# Changes to a minibinder against an arginine phosphatase

The target is the low molecular weight protein arginine phosphatase from Candidatus Methanollivieraceae.

Target sequence: MPKSNHKKYKSILIVCSANTCRSPMAEAMLKKMIPDGIEIRSAGVSSIARNGGLMSLDARLALDDDEFYDEFFENFRTTSLRWHRDLIEQSDLILSMTREQKDKVLEFEEAKEKEVFTLKEFVRDDGSYKSSIFEDDISDPFGEDDSSYLRCREEIERCLKKVMEDVT

Starting binder sequence: VFTREALEMLREEVRAYLGSEDPDREMYNEIRQEFMAIFAQDMTDEEYRELFDLYRRFKKARRRIP

All structures and effects on binding described here come from computation, not from measurement.

## Step 1: P23I, R32L, R62K

Predicted affinity decreases sharply, and the variant cannot be placed reliably. Binder R32 had formed salt bridges from helix 2 to target D58 and D146, which leucine cannot do. That loss is a plausible cause, since binder P23 and R62 had little or no contact.

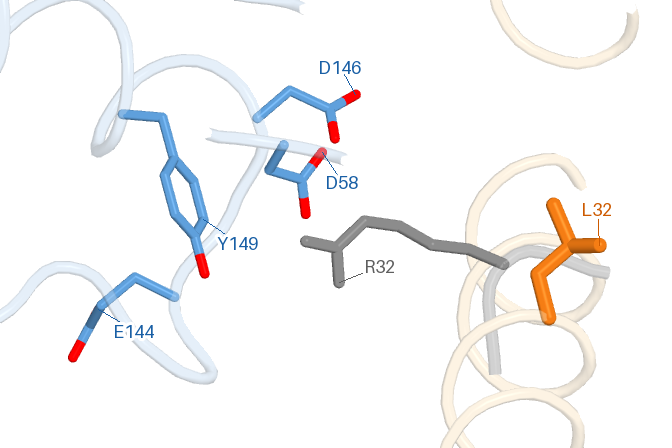
R32L is overlaid on the earlier pose near target D58, E144 and D146, with the old side chain gray, the new one orange and target residues blue. Each close-up shows one of several predicted models, with close polar atoms joined by dashes; the text follows the consensus of the predictions, so the two can differ.

## Step 2: Y48Q, F52Y

The modelled interaction gets much weaker. In helix 3, binder Y48 lay against target L54, L57 and R60 and hydrogen-bonded to the M55 backbone; glutamine only bonds to the target E74 backbone. Binder Y52 keeps the phenylalanine's partners, so suspicion falls on the missing ring at 48.

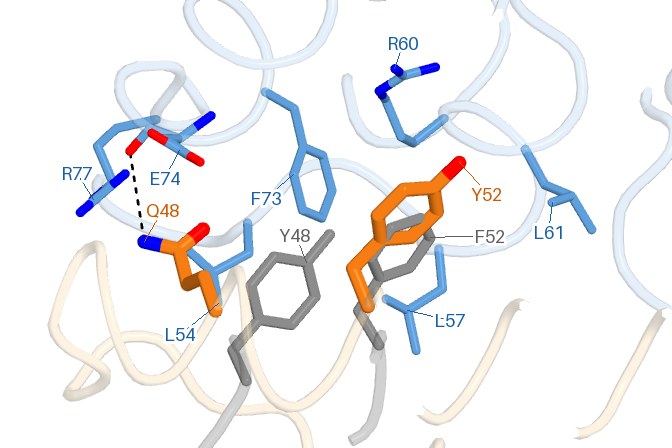
Y48Q and F52Y appear with target L54, L57, R60, L61 and E74.

## Step 3: Q41R, M43F

By the model, this variant is far less likely to bind, and its position is uncertain. Binder Q41 had touched target R50, G53 and L54, while binder M43 grazed L54. Larger side chains may crowd this binder loop, and arginine may repel target R50.

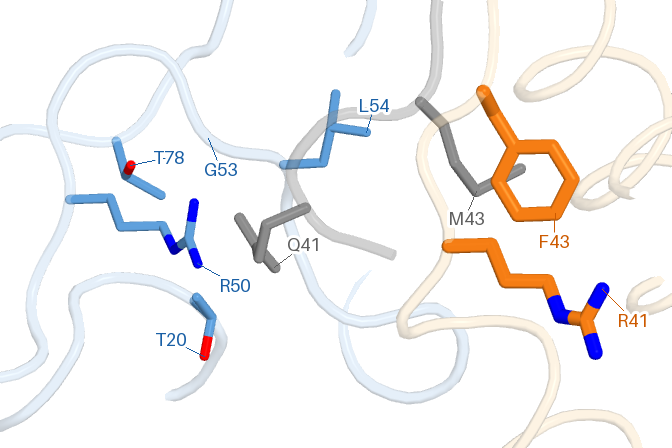
Q41R and M43F are overlaid on the earlier pose beside target R50, G53 and L54.

## Step 4: R32M, R49P, R63Y

These changes are predicted to destabilize the complex greatly, leaving no dependable pose. They remove the binder charges that paired with target D58 and D146 (position 32) and E74 (position 49). Proline may also distort helix 3.

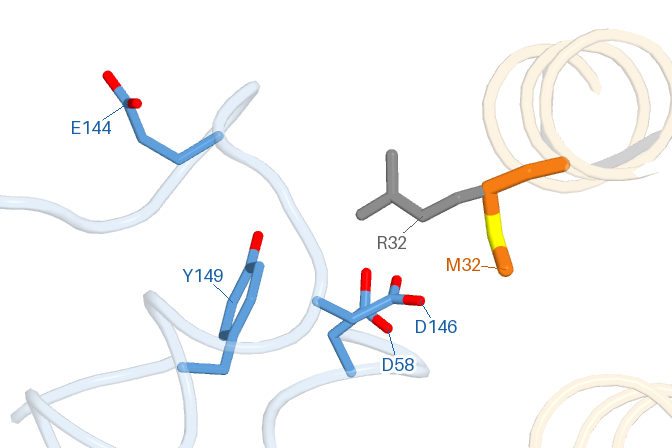
R32M is superimposed on the earlier pose near target D58, E144 and D146.

## Step 5: F39Y, R56K

Predicted affinity decreases steeply. Binder Y39 gains a hydrogen bond to the target M55 backbone, while lysine at 56 pairs with target D65 instead of D64. Binder Y28 and R32 both lose their links to target D146. Either change could be responsible.

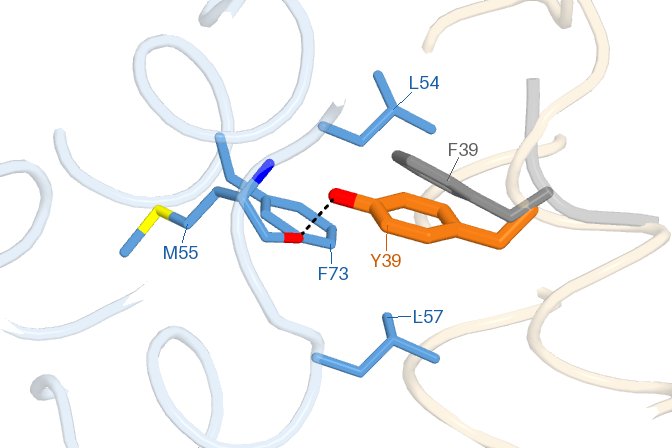
F39Y appears near target L54, M55, L57 and F73, with the old binder laid onto the new pose.

## Step 6: D24G, F39Y, R49D

The modelled interaction gets stronger, and this variant replaces the start as the working design. Binder Y39 retains the ring's packing and adds hydrogen bonds to the backbone of target L54 and S56. The charge reversal at 49 exchanges a salt bridge with target E74 for one with R60, while position 24 stays off the interface.

Elsewhere, binder D42 pairs with target R50, though binder Q41 and R32 lose some contacts. No change can be credited alone, but tyrosine at 39 is evidently acceptable in this company.

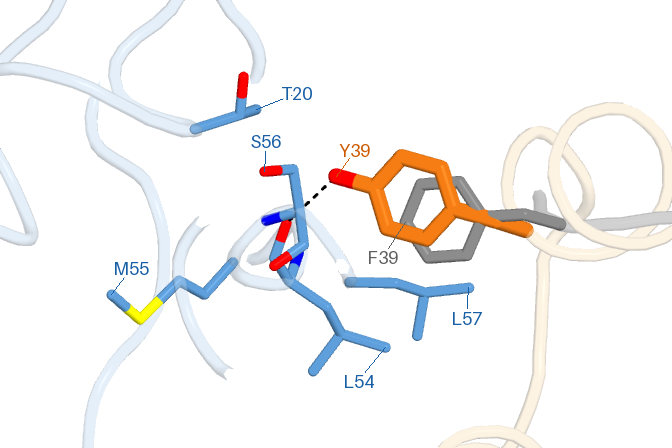
F39Y is shown against target L54, M55, S56 and L57.

## Step 7: L51E, R56Q

The model finds binding much less likely and gives no trustworthy pose. Binder L51 had rested on target L57, a nonpolar neighbour poorly suited to glutamate. Glutamine at 56 also lacks the charge that paired with target D64.

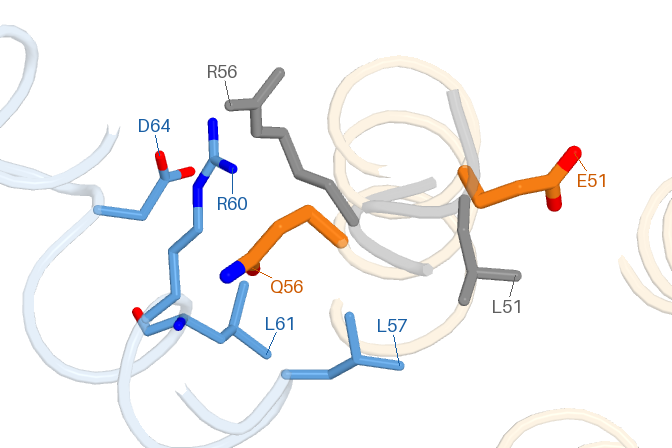
L51E and R56Q are overlaid on the earlier pose near target L57, L61 and D64.

## Step 8: D45Q, I65V

Predicted affinity increases, and both changes join the working design. Binder D45 had a salt bridge with target R77. Glutamine hydrogen-bonds to that residue instead, and also bonds to the target F73 backbone and lies against E74. Its longer reach probably explains the gain, as position 65 makes no lasting contact, though neither change is tested alone.

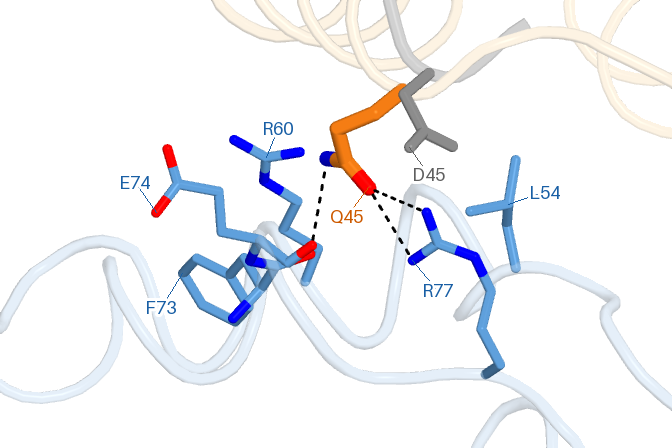
D45Q is shown with target F73, E74 and R77.

## Step 9: V1M, R57A, R64K

Predicted affinity is essentially unchanged, so the working design stays. None of these binder positions engages the target consistently, before or after.

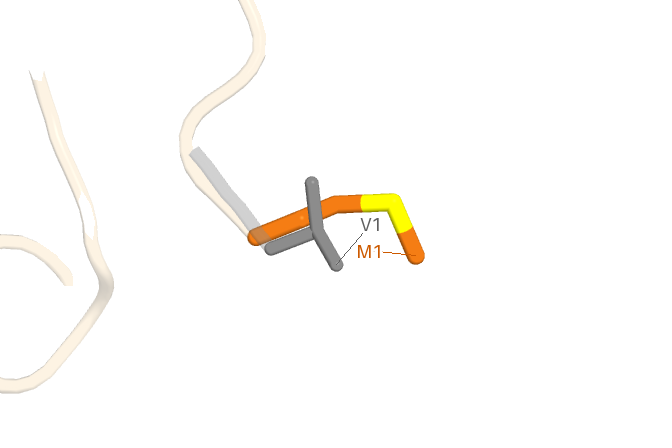
V1M is shown with no target residue close enough to draw.

## Step 10: D42E, Y48W, D49N

This set is predicted to destabilize the complex severely. Binder E42 still pairs with target R50, and tryptophan at 48 preserves the tyrosine's contacts. Asparagine at 49, however, loses the salt bridge to target R60, which now sits near the likewise positive binder R56. Uncompensated charge may be the problem, although the larger ring could contribute.

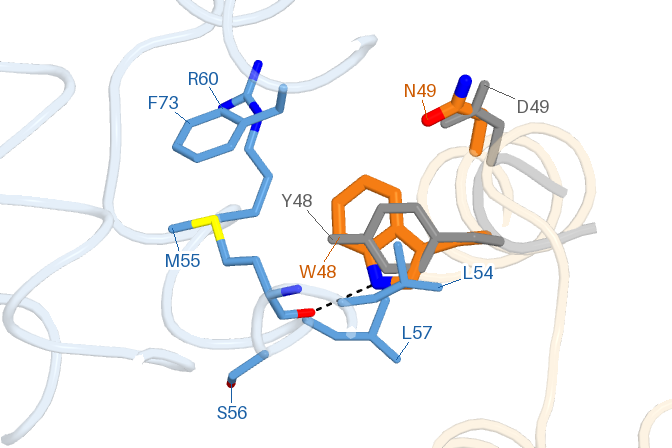
Y48W and D49N appear beside target L54, M55, L57 and R60.

## Step 11: A40Y, Q45L, F52A

The modelled interaction becomes far weaker. Binder F52 spanned target L57, R60, L61 and D64, whereas alanine reaches only R60. Leucine at 45 forfeits the glutamine's hydrogen bonds. Binder Y40 gains packing on target L54, S56 and L57, but its neighbour Y39 loses contacts, suggesting that the rings compete for space.

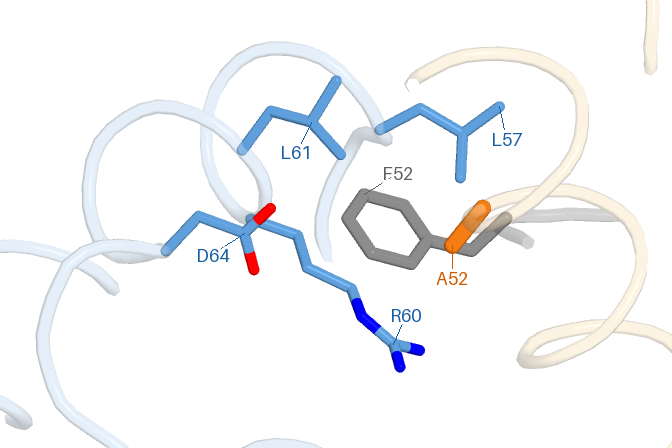
F52A is shown facing target L57, R60, L61 and D64.

## Step 12: M43L, R63D

By the model, binding is about as likely as before, and neither change is kept. Leucine at 43 has looser contact with target L54, and aspartate at 63 brings a negative charge near target D146. Neither apparent drawback seems costly.

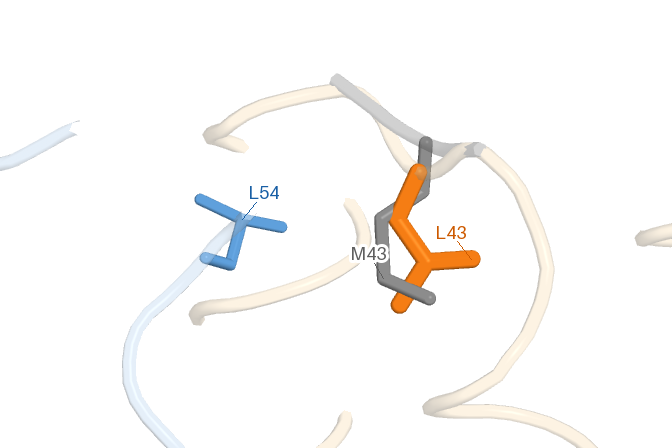
M43L is shown beside target L54.

## Step 13: M36L, Y39L, K59P

A large decrease in predicted affinity follows. Binder position 36 lets go of target L57, and leucine at 39 only skims the loop where tyrosine packed and hydrogen-bonded. Proline at 59 removes a salt bridge to target D146 and may strain helix 3.

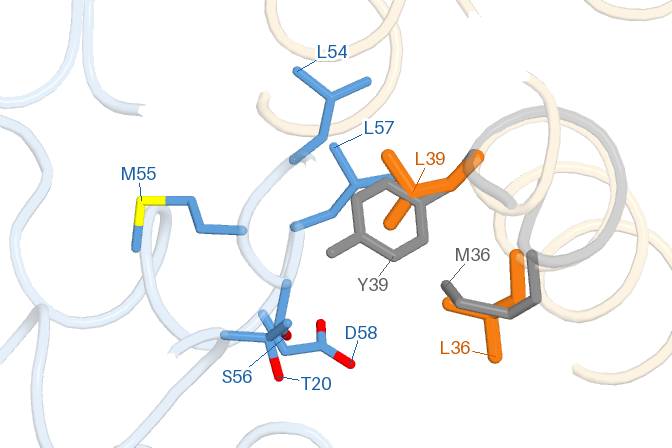
Y39L and M36L appear with target L54, M55, S56 and L57.

## Step 14: E26A, F58Y

The modelled interaction gets weaker, and the pair is dropped. Neither binder position has a persistent target partner, and binder K59 even gains packing on target D146. The contacts do not explain this result.

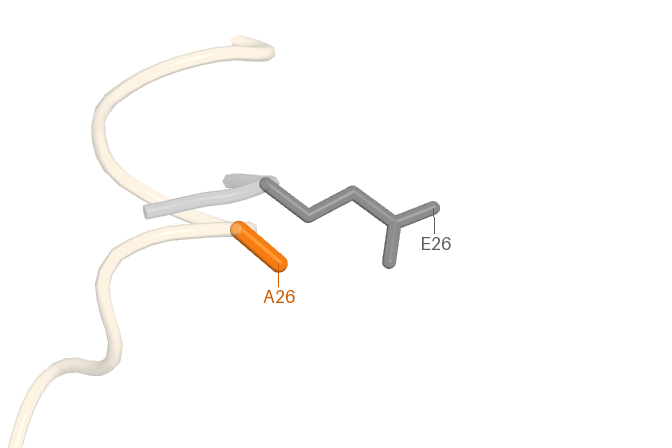
E26A is shown with no target residue in drawing range.

## Step 15: R4P, M43L

Predicted stability of the complex holds about level, and the working design is retained. Binder position 4, in helix 1, lies outside the interface. Leucine at 43 again only brushes target L54, suggesting that close packing here is dispensable.

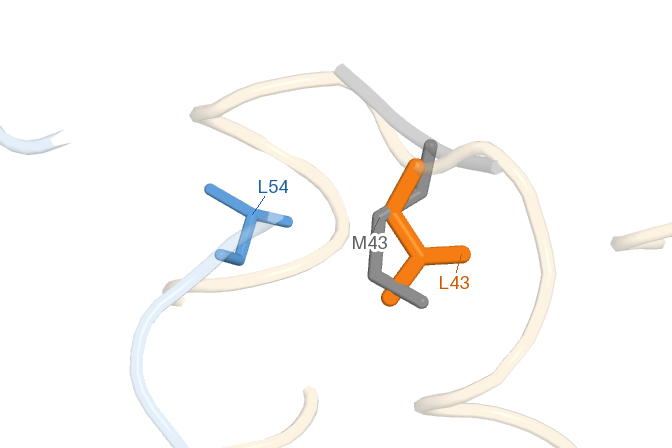
M43L appears next to target L54.

## Step 16: T3V, N29D

The modelled interaction stays much the same, and the changes are not adopted. Neither the old nor the new binder side chains maintain contact with the target.

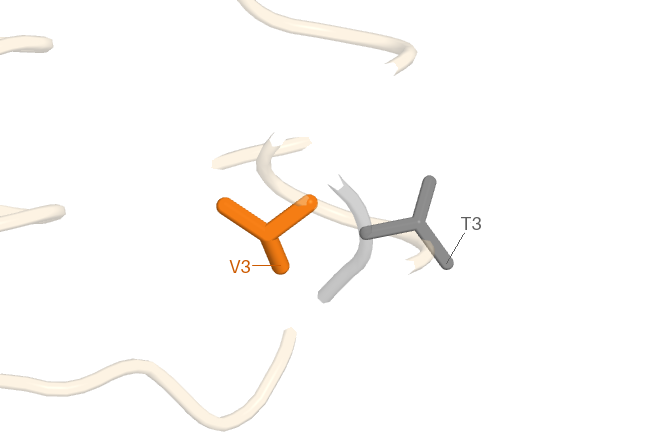
T3V is shown without target residues, none being near enough.

## Step 17: Y39I, R56L

Binding becomes far less likely in the model, with no reliable placement. Isoleucine at 39 cannot reproduce the tyrosine's hydrogen bonds to target L54 and S56, and leucine at 56 cannot form a salt bridge with target D64. Both losses may matter.

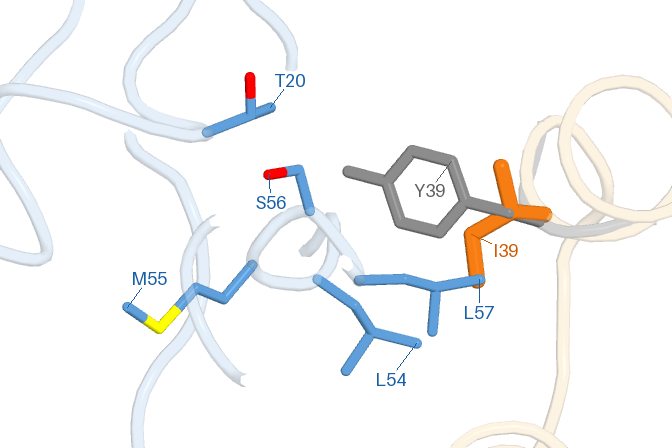
Y39I is superimposed on the earlier pose near target L54, M55, S56 and L57.

## Step 18: Y28L, F35I

Predicted affinity decreases greatly. Binder F35 sat against target L57, which isoleucine hardly reaches. Position 28 loses its marginal contact with target D146, and binder R32 loses its salt bridge to target D58. The two rings may help seat helix 2.

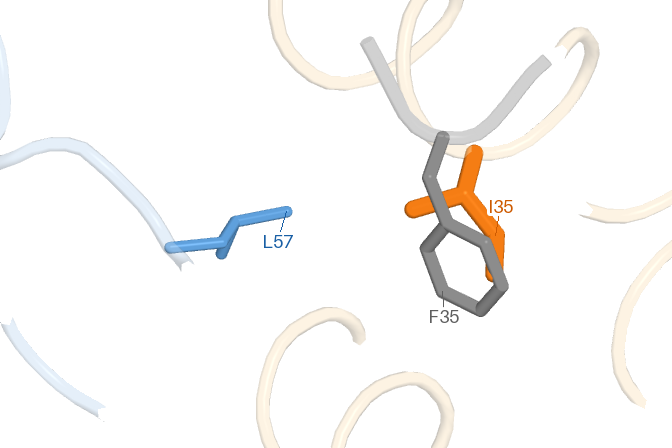
F35I is shown beside target L57.

## Step 19: F2T, R64K

There is no appreciable shift in predicted affinity, so neither change is kept. Both positions lie near the binder's ends and make no sustained target contact.

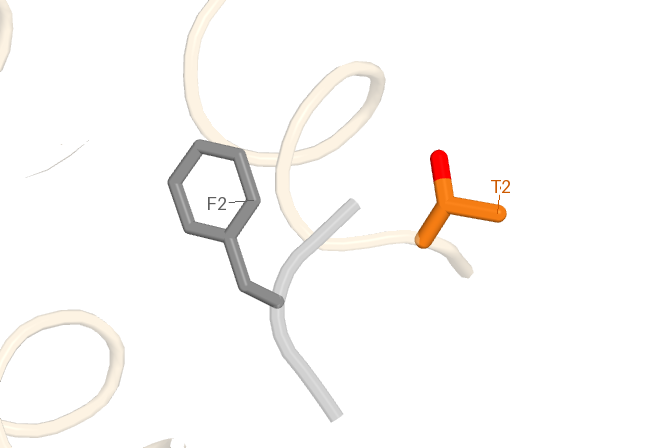
F2T is shown with the old binder laid onto the new pose and no target residue near enough to draw.

## The resulting design

The best design overall comes from step 8 and carries D24G, F39Y, D45Q, R49D and I65V. Its predicted affinity exceeds that of the start, and its interface is modelled with confidence.

Final sequence: VFTREALEMLREEVRAYLGSEDPGREMYNEIRQEFMAIYAQDMTQEEYDELFDLYRRFKKARRRVP

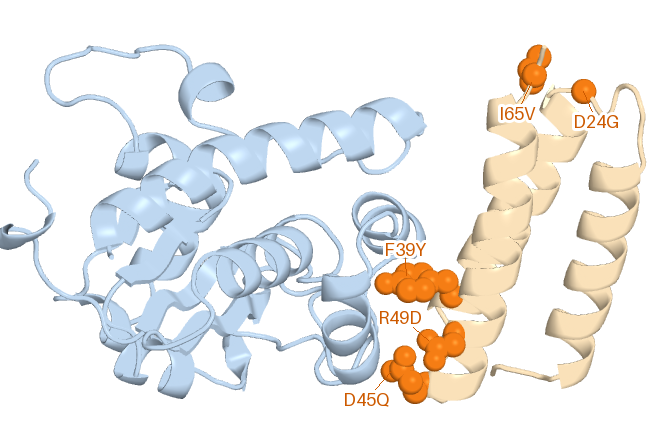
The final complex shows the target in pale blue and the binder in pale orange, with changed side chains as orange spheres.

The predictions favor a binder that surrounds target L57 with nonpolar and aromatic side chains from helices 2 and 3: binder F35, M36, Y39, Y48, L51, F52 and Y55. The tyrosines also supply hydrogen bonds, from positions 39 and 48 to the target's L54–S56 backbone and from 55 to target D58.

Around that core, they favor complementary charges: binder R32, R56 and K59 opposite target D58, D64 and D146, and binder D42 and D49 opposite target R50 and R60. Glutamine at 45 appears to suit target F73, E74 and R77.

Because changes come in groups, the cautions are inferences. The predictions argue against shrinking the rings at binder positions 35, 39, 48 and 52, putting a charge at 51, neutralizing R32, D49 or R56, and placing proline in helix 3.